# A nanobody's interface with a DNA-binding response regulator

The target is a DNA-binding response regulator.

Target sequence: MALRILAVDDEADVLHLLETKLGKAGYEVSTARNGEEGVEKALAERPDIMVVDVMMPKKDGYEVVAEVKGMLGDDAPVIILLTAKGQEQDVIRGLSGGADDYIVKPFSPRELLERIRVALIRRGRISLPRDNAEACGGPDGE

Starting nanobody, numbered sequentially along the chain: QVQLVESGGGLVQAEGSLRLSCLVSGDISRNYLLGWYRQAPGKQREFVARITSKDLTNYADSVRGRFTISKDNSKKTLYLQMGSLQPEDTAVYYCRLTQRDPYWGQGTQVTVSS

The predicted pose of the binder on its target:
Amino acid sequence: MALRILAVDDEADVLHLLETKLGKAGYEVSTARNGEEGVEKALAERPDIMVVDVMMPKKDGYEVVAEVKGMLGDDAPVIILLTAKGQEQDVIRGLSGGADDYIVKPFSPRELLERIRVALIRRGRISLPRDNAEACGGPDGE
Amino acid sequence: QVQLVESGGGLVQAEGSLRLSCLVSGDISRNYLLGWYRQAPGKQREFVARITSKDLTNYADSVRGRFTISKDNSKKTLYLQMGSLQPEDTAVYYCRLTQRDPYWGQGTQVTVSS
Repeated sequence: MALRILAVDDEADVLHLLETKLGKAGYEVSTARNGEEGVEKALAERPDIMVVDVMMPKKDGYEVVAEVKGMLGDDAPVIILLTAKGQEQDVIRGLSGGADDYIVKPFSPRELLERIRVALIRRGRISLPRDNAEACGGPDGE
Repeated sequence: QVQLVESGGGLVQAEGSLRLSCLVSGDISRNYLLGWYRQAPGKQREFVARITSKDLTNYADSVRGRFTISKDNSKKTLYLQMGSLQPEDTAVYYCRLTQRDPYWGQGTQVTVSS
């Protein structure tokens, strides 16, 4: 079964891009357009990975991480936060809330895929891969 | 198709108890989230309690310790046991199912008199 990613971002164009790039890498991708939808889908669908934008209206990415980890504990998905340049000082808040890693925008799909893979290995969710190294090493940005 | 039908609401004296039920019919995924929300007059709908398909629960701070969410899979029924009710608990209570798409019930009125 393909690993499942839930992408949470209030920008539809970003979700479409993530859906395309992560889908091409072999993940099943679902999306959420805001933090409240993100929490509900994480709890309902139980994805393997979440990629969560920090800057969202009403419920931000830090609140999403805290709620999902608070509910699911060690069974929570791998969570990667997408943070803006200039917001790196808030990374401690995200990691203290239980996020597995963060990535600063702008980022390449290759960088995101590698951070997902490393976080999955660290959590014991996959072993070191022998195949798919070419997908992770694909051309950056196009 | 999924349908949600709430029942069990009514008028109750302060400090009293009620149990709400929500009958769930239709195709339900292996993974899902069931919950209760409420809406007092003139206020936005707010979260009350939720339970996952694997019985993990979560409560709003305002009801923690007073309300208990549970479900009976064989009867396809979600419950909300409400204790130590106060006038501020007066609202229409809605059942919600989230799987791929969200579904709402029609609501059941709870009125707590002082």

All structures and binding outcomes here are computed predictions, not measurements.

## CDR1 and the neighbouring loops

What's the binding verdict on L33→I in the nanobody's CDR1?

Result: Unfavorable, with weaker predicted binding. L33 rests against target E40, L43 and A44, whereas the isoleucine candidate cannot be placed reliably on the target. Isoleucine is just as hydrophobic but branches closer to the backbone, a shape that may fit poorly in these surroundings. The starting nanobody remains the working design.

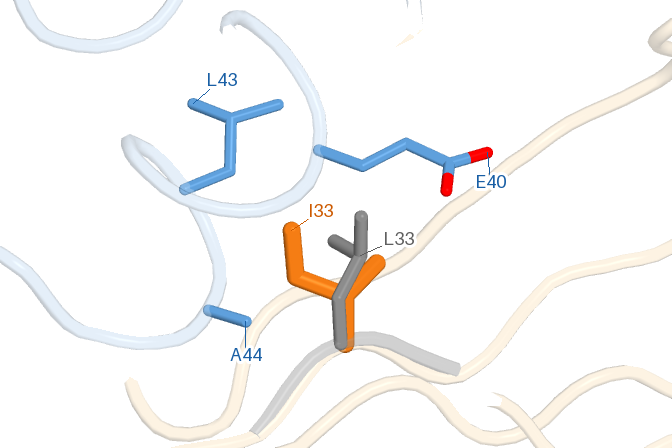
L33→I laid onto the earlier pose beside target E40, L43 and A44, with the old side chain gray, the new one orange and target residues blue. Here and below, any dashes link polar atoms that lie close in one sampled model; the text goes by what most predictions agree on, which may be fewer bonds.

Would Y32→L + L56→I + N58→D improve the working design?

Result: No, a predicted setback. Binder Y32 in CDR1 grazes target L43 and A44. In CDR2, L56 lies against target M71 and L72, and N58 against M71. After the swaps, no convincing complex emerges. Putting a negative charge beside the nonpolar methionine could be costly, but the effects of the three swaps cannot be separated.

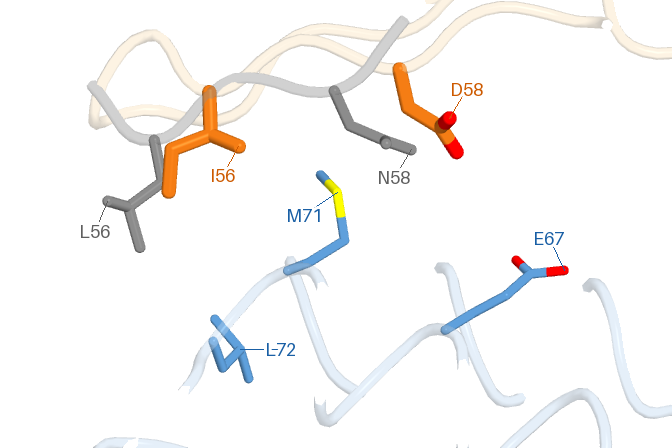
L56→I + N58→D beside target E67, M71 and L72.

Does Y32→L + L33→Y + R96→Q help, hurt or make no difference?

Result: It hurts predicted binding. This candidate alters the light touch of Y32 on target L43 and A44, puts a bulky ring where L33 sits, and removes the charge that lets CDR3's R96 form a salt bridge with target E40. Its placement is uncertain, and any of these swaps could be responsible.

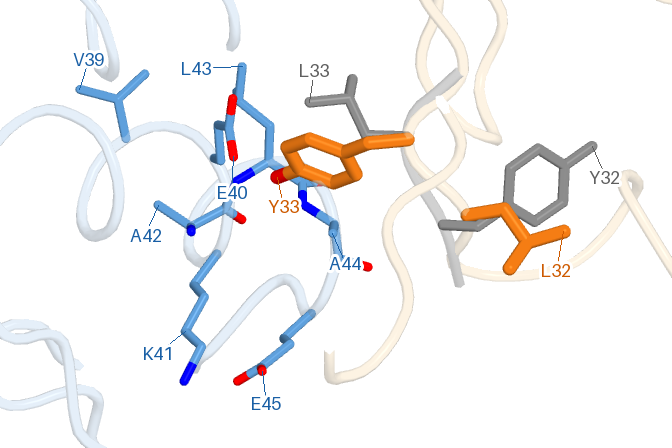
Y32→L + L33→Y laid onto the earlier pose, along target V39 to E45.

How does binding fare with L33→A?

Result: Unfavorably, as binding is expected to weaken. Alanine offers only a methyl group where leucine reaches target E40, L43 and A44. The model finds no dependable binding position, plausibly because too little side chain is left to cover that patch.

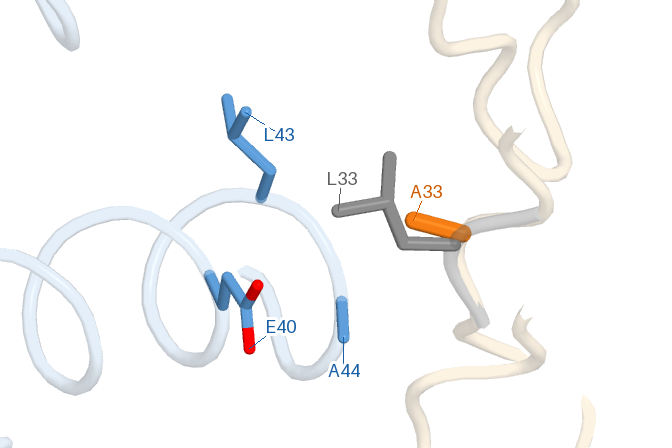
L33→A laid onto the earlier pose near target E40, L43 and A44.

Would the L33→M candidate be an upgrade?

Result: No, it is a step back in the prediction. Methionine keeps a hydrophobic side chain opposite target E40, L43 and A44, yet gives no well-defined complex. It is longer and more flexible than leucine, which suggests that shape matters here as well as hydrophobicity.

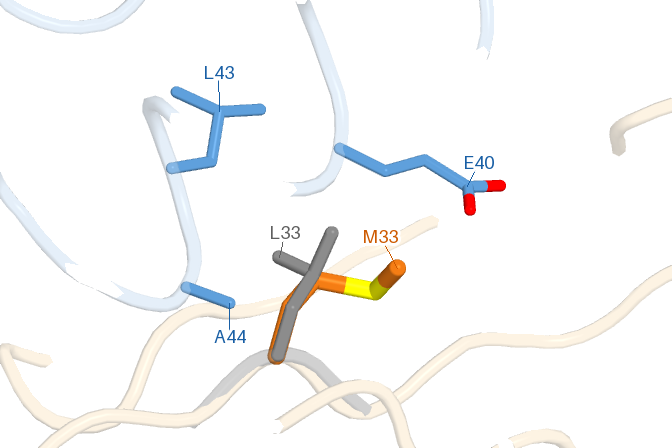
L33→M laid onto the earlier pose near target E40, L43 and A44.

## CDR3 opposite target E40 and A44

Is R96→S helpful, harmful or neutral?

Result: Harmful to modelled binding. R96 pairs its positive charge with target E40, while serine is short and uncharged. Losing that salt bridge is a likely reason the candidate has no clear position on the target.

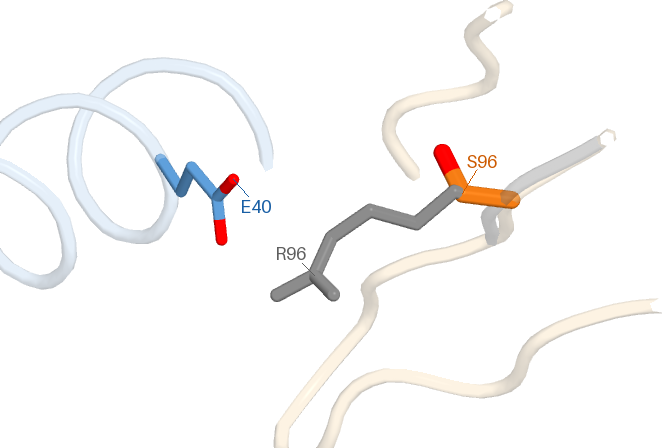
R96→S laid onto the earlier pose opposite target E40.

What's the verdict on T98→D?

Result: Unfavorable, with weaker computed binding. T98 sits against target A44, but the aspartate candidate cannot be placed with confidence. Its negative charge may suit neither that nonpolar alanine nor the acidic target E40 nearby. The working design is still the starting sequence.

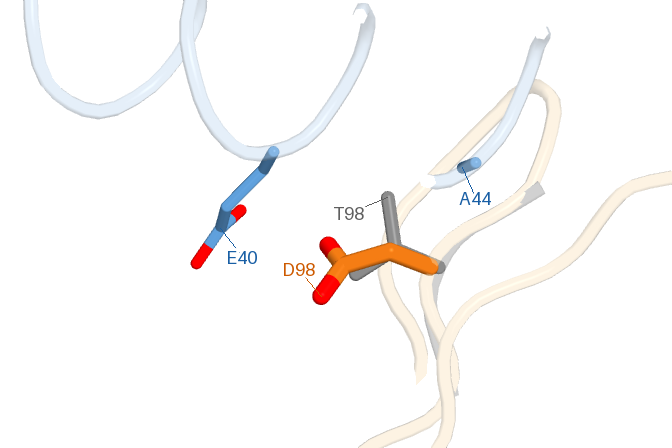
T98→D laid onto the earlier pose near target E40 and A44.

## CDR2 and CDR3 across the target's helices

Would L56→N + N58→S + T98→Y improve the working design?

Result: Yes, a predicted improvement. In CDR2, N56 only brushes target M71, giving up leucine's packing against M71 and L72. S58 keeps its predecessor's contact with M71 and adds packing and a hydrogen bond with target E67. Binder R50 also gains contact with M71.

In CDR3, Y98 retains the contact with target A44, extends across E40 and K41, and hydrogen bonds to E45. Hydroxyl groups are good partners for glutamates, which may explain the gain, although no single swap can take the credit. All three enter the working design.

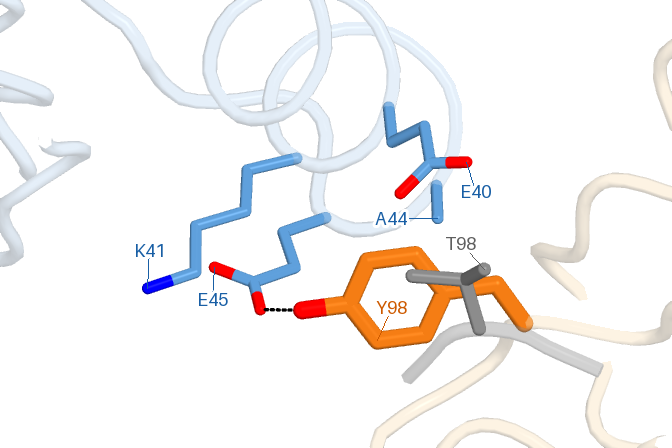
T98→Y beside target E40, K41, A44 and E45.

Does Y98→I help, hurt or leave things level?

Result: It hurts, according to the prediction. Isoleucine still meets target E40 and A44 but loses the packing against K41 and the hydrogen bond to E45. This lone swap suggests that tyrosine's reach, its hydroxyl or both are useful. Y98 stays.

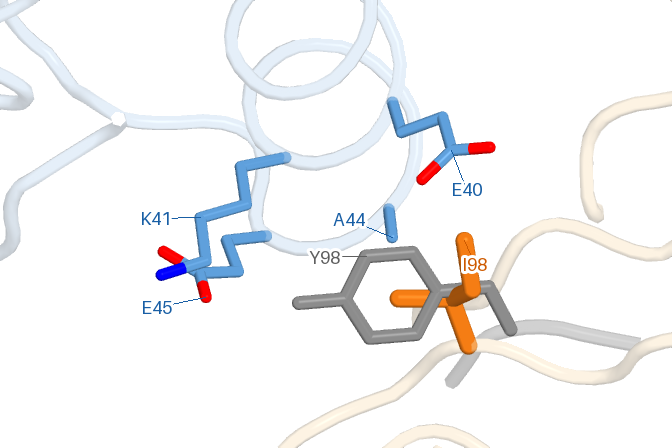
Y98→I beside target E40, K41, A44 and E45.

What's the binding verdict on R50→K in CDR2?

Result: Very unfavorable, with much weaker predicted binding. R50 forms salt bridges with target E36 and E67 and leans on M71. Lysine preserves the charge, yet no reliable complex appears. Arginine's longer reach and broad guanidinium group may be needed to span those glutamates.

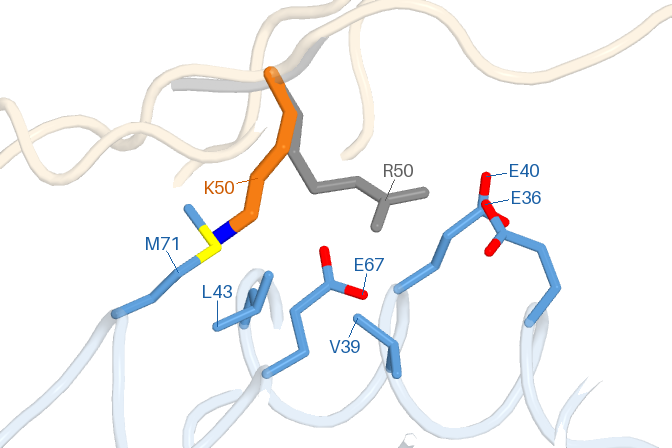
R50→K laid onto the earlier pose, among target residues including E36, E67 and M71.

Would R50→Y + S58→Y + Y98→W make a better binder?

Result: No, a large predicted setback. The swaps remove the charge that pairs with target E36 and E67, replace the small serine beside E67 with a ring, and take away the hydroxyl that bonds to E45. The binding position becomes uncertain. Losing R50 might be enough, given the lysine result, but crowding could also contribute.

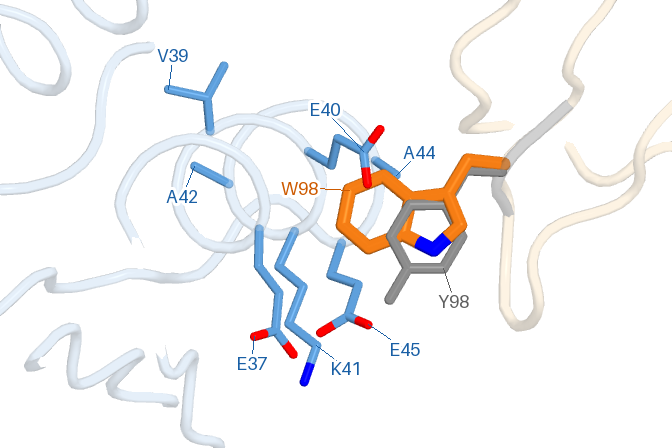
Y98→W laid onto the earlier pose, near target residues including E40, K41, A44 and E45.

How does N31→L + N56→L + S58→G rate: helpful, harmful or neutral?

Result: Very harmful to computed binding, with no trustworthy placement on the target. In the working design, CDR1's N31 skims target A44 and R46, and N56 skims M71, while S58 engages E67 and M71 more closely. Glycine cannot make serine's side-chain hydrogen bond to E67 and may loosen the loop, though either leucine could share the blame. None of these swaps is kept.

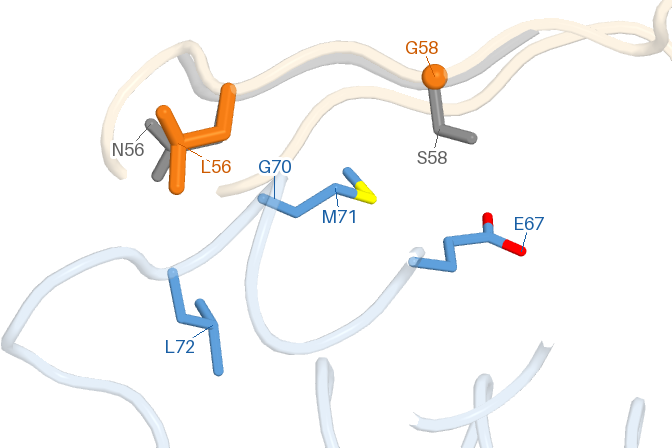
N56→L + S58→G laid onto the earlier pose near target E67, G70, M71 and L72.

How does binding fare with T57→Y in CDR2?

Result: Favorably, with stronger predicted binding. Both threonine and tyrosine make only glancing contact with target M71, so the local contacts do not explain the gain. Elsewhere, binder R100 gains a salt bridge with target E28, and binder L33 picks up packing against M71 as S58 loses it. The benefit may be indirect. Y57 joins the working design.

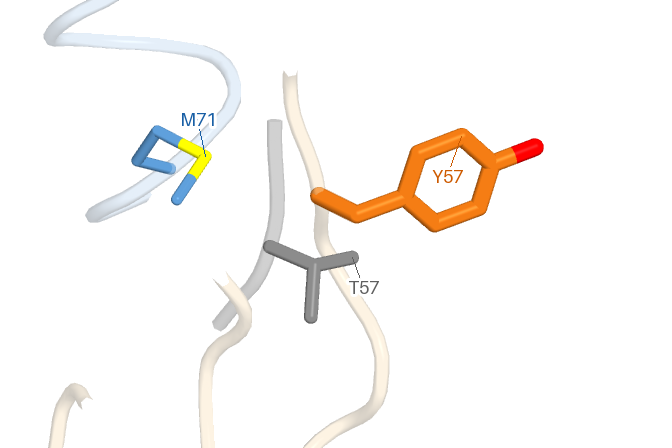
T57→Y beside target M71.

## The binder loops around target L43 to E45

Would R100→G in CDR3 improve the working design?

Result: No, a major setback in the model. R100 makes a salt bridge with target E28, lies against E45 and shares a backbone-to-backbone hydrogen bond with A44, although it sits near the similarly charged target R4. Glycine keeps only a faint touch on E45.

The nanobody also shifts. Binder L33 and T52 lose their packing against target M71, and binder R50 leaves target L43. Binder L33 now meets target E40 and binder Q44 hydrogen bonds to target K58, but binder K54 approaches the positive target R46. The arginine at 100 probably helps hold the overall orientation, and it stays.

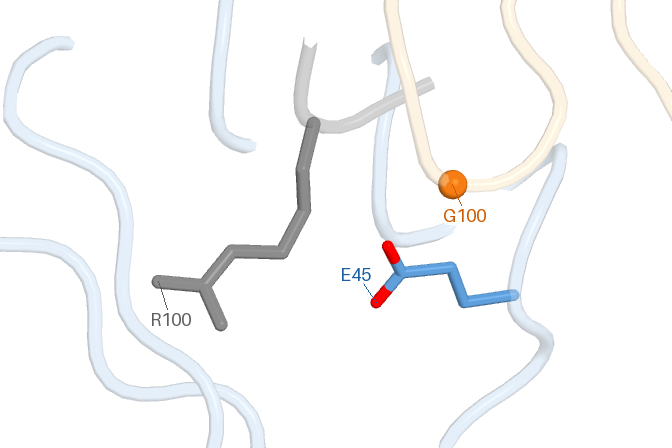
R100→G near target E45, with the old binder laid onto the new pose.

On the current working design, does L33→I help, hurt or make no difference?

Result: It helps predicted binding. Leucine here contacts target L43 and M71. Isoleucine keeps only L43, while binder Y98 gains packing against target E40. The same swap is unfavorable in the starting nanobody, so the intervening CDR2 and CDR3 swaps seem to have changed which shape fits. I33 is carried forward.

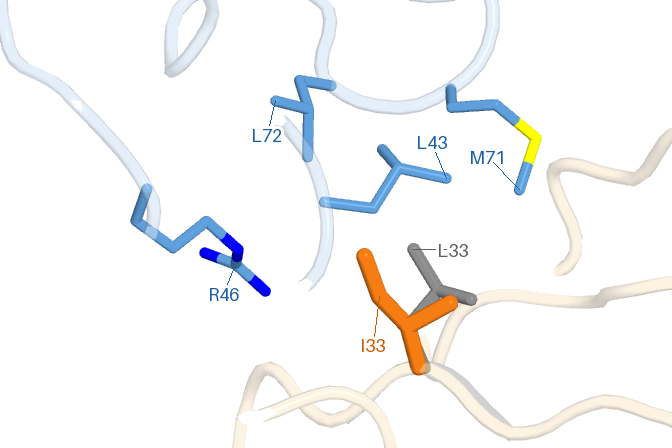
L33→I beside target L43, R46, M71 and L72.

## The whole interface

The best design carries L33→I + L56→N + T57→Y + N58→S + T98→Y. It is predicted to bind far better than the starting nanobody, and its interface is modelled with confidence.

Final sequence: QVQLVESGGGLVQAEGSLRLSCLVSGDISRNYILGWYRQAPGKQREFVARITSKDNYSYADSVRGRFTISKDNSKKTLYLQMGSLQPEDTAVYYCRLYQRDPYWGQGTQVTVSS

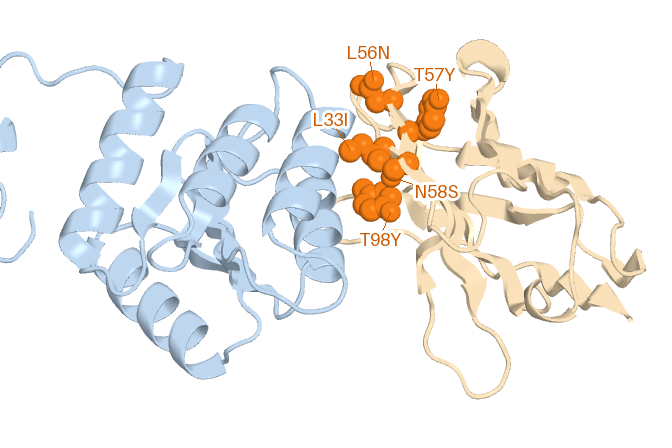
The final complex, with the target pale blue, the binder pale orange and the side chains that differ from the start as orange spheres.

The predictions favor a binder that meets this target's glutamates with arginines: R50 for target E36 and E67, R96 for E40, and R100 for E28. They also favor tyrosine at binder position 98, lying across target E40, L43 and A44, and a branched hydrophobic residue at 33 against target L43. Whether leucine or isoleucine does better there depends on the rest of the interface.

In CDR2, the preferred combination has S58 hydrogen bonding to target E67, N56 bonding to the backbone of target M71, and a tyrosine at 57 whose benefit appears indirect. The predictions argue against shortening the arginines, using lysine at 50, placing aspartate or isoleucine at 98, or putting alanine or methionine at 33.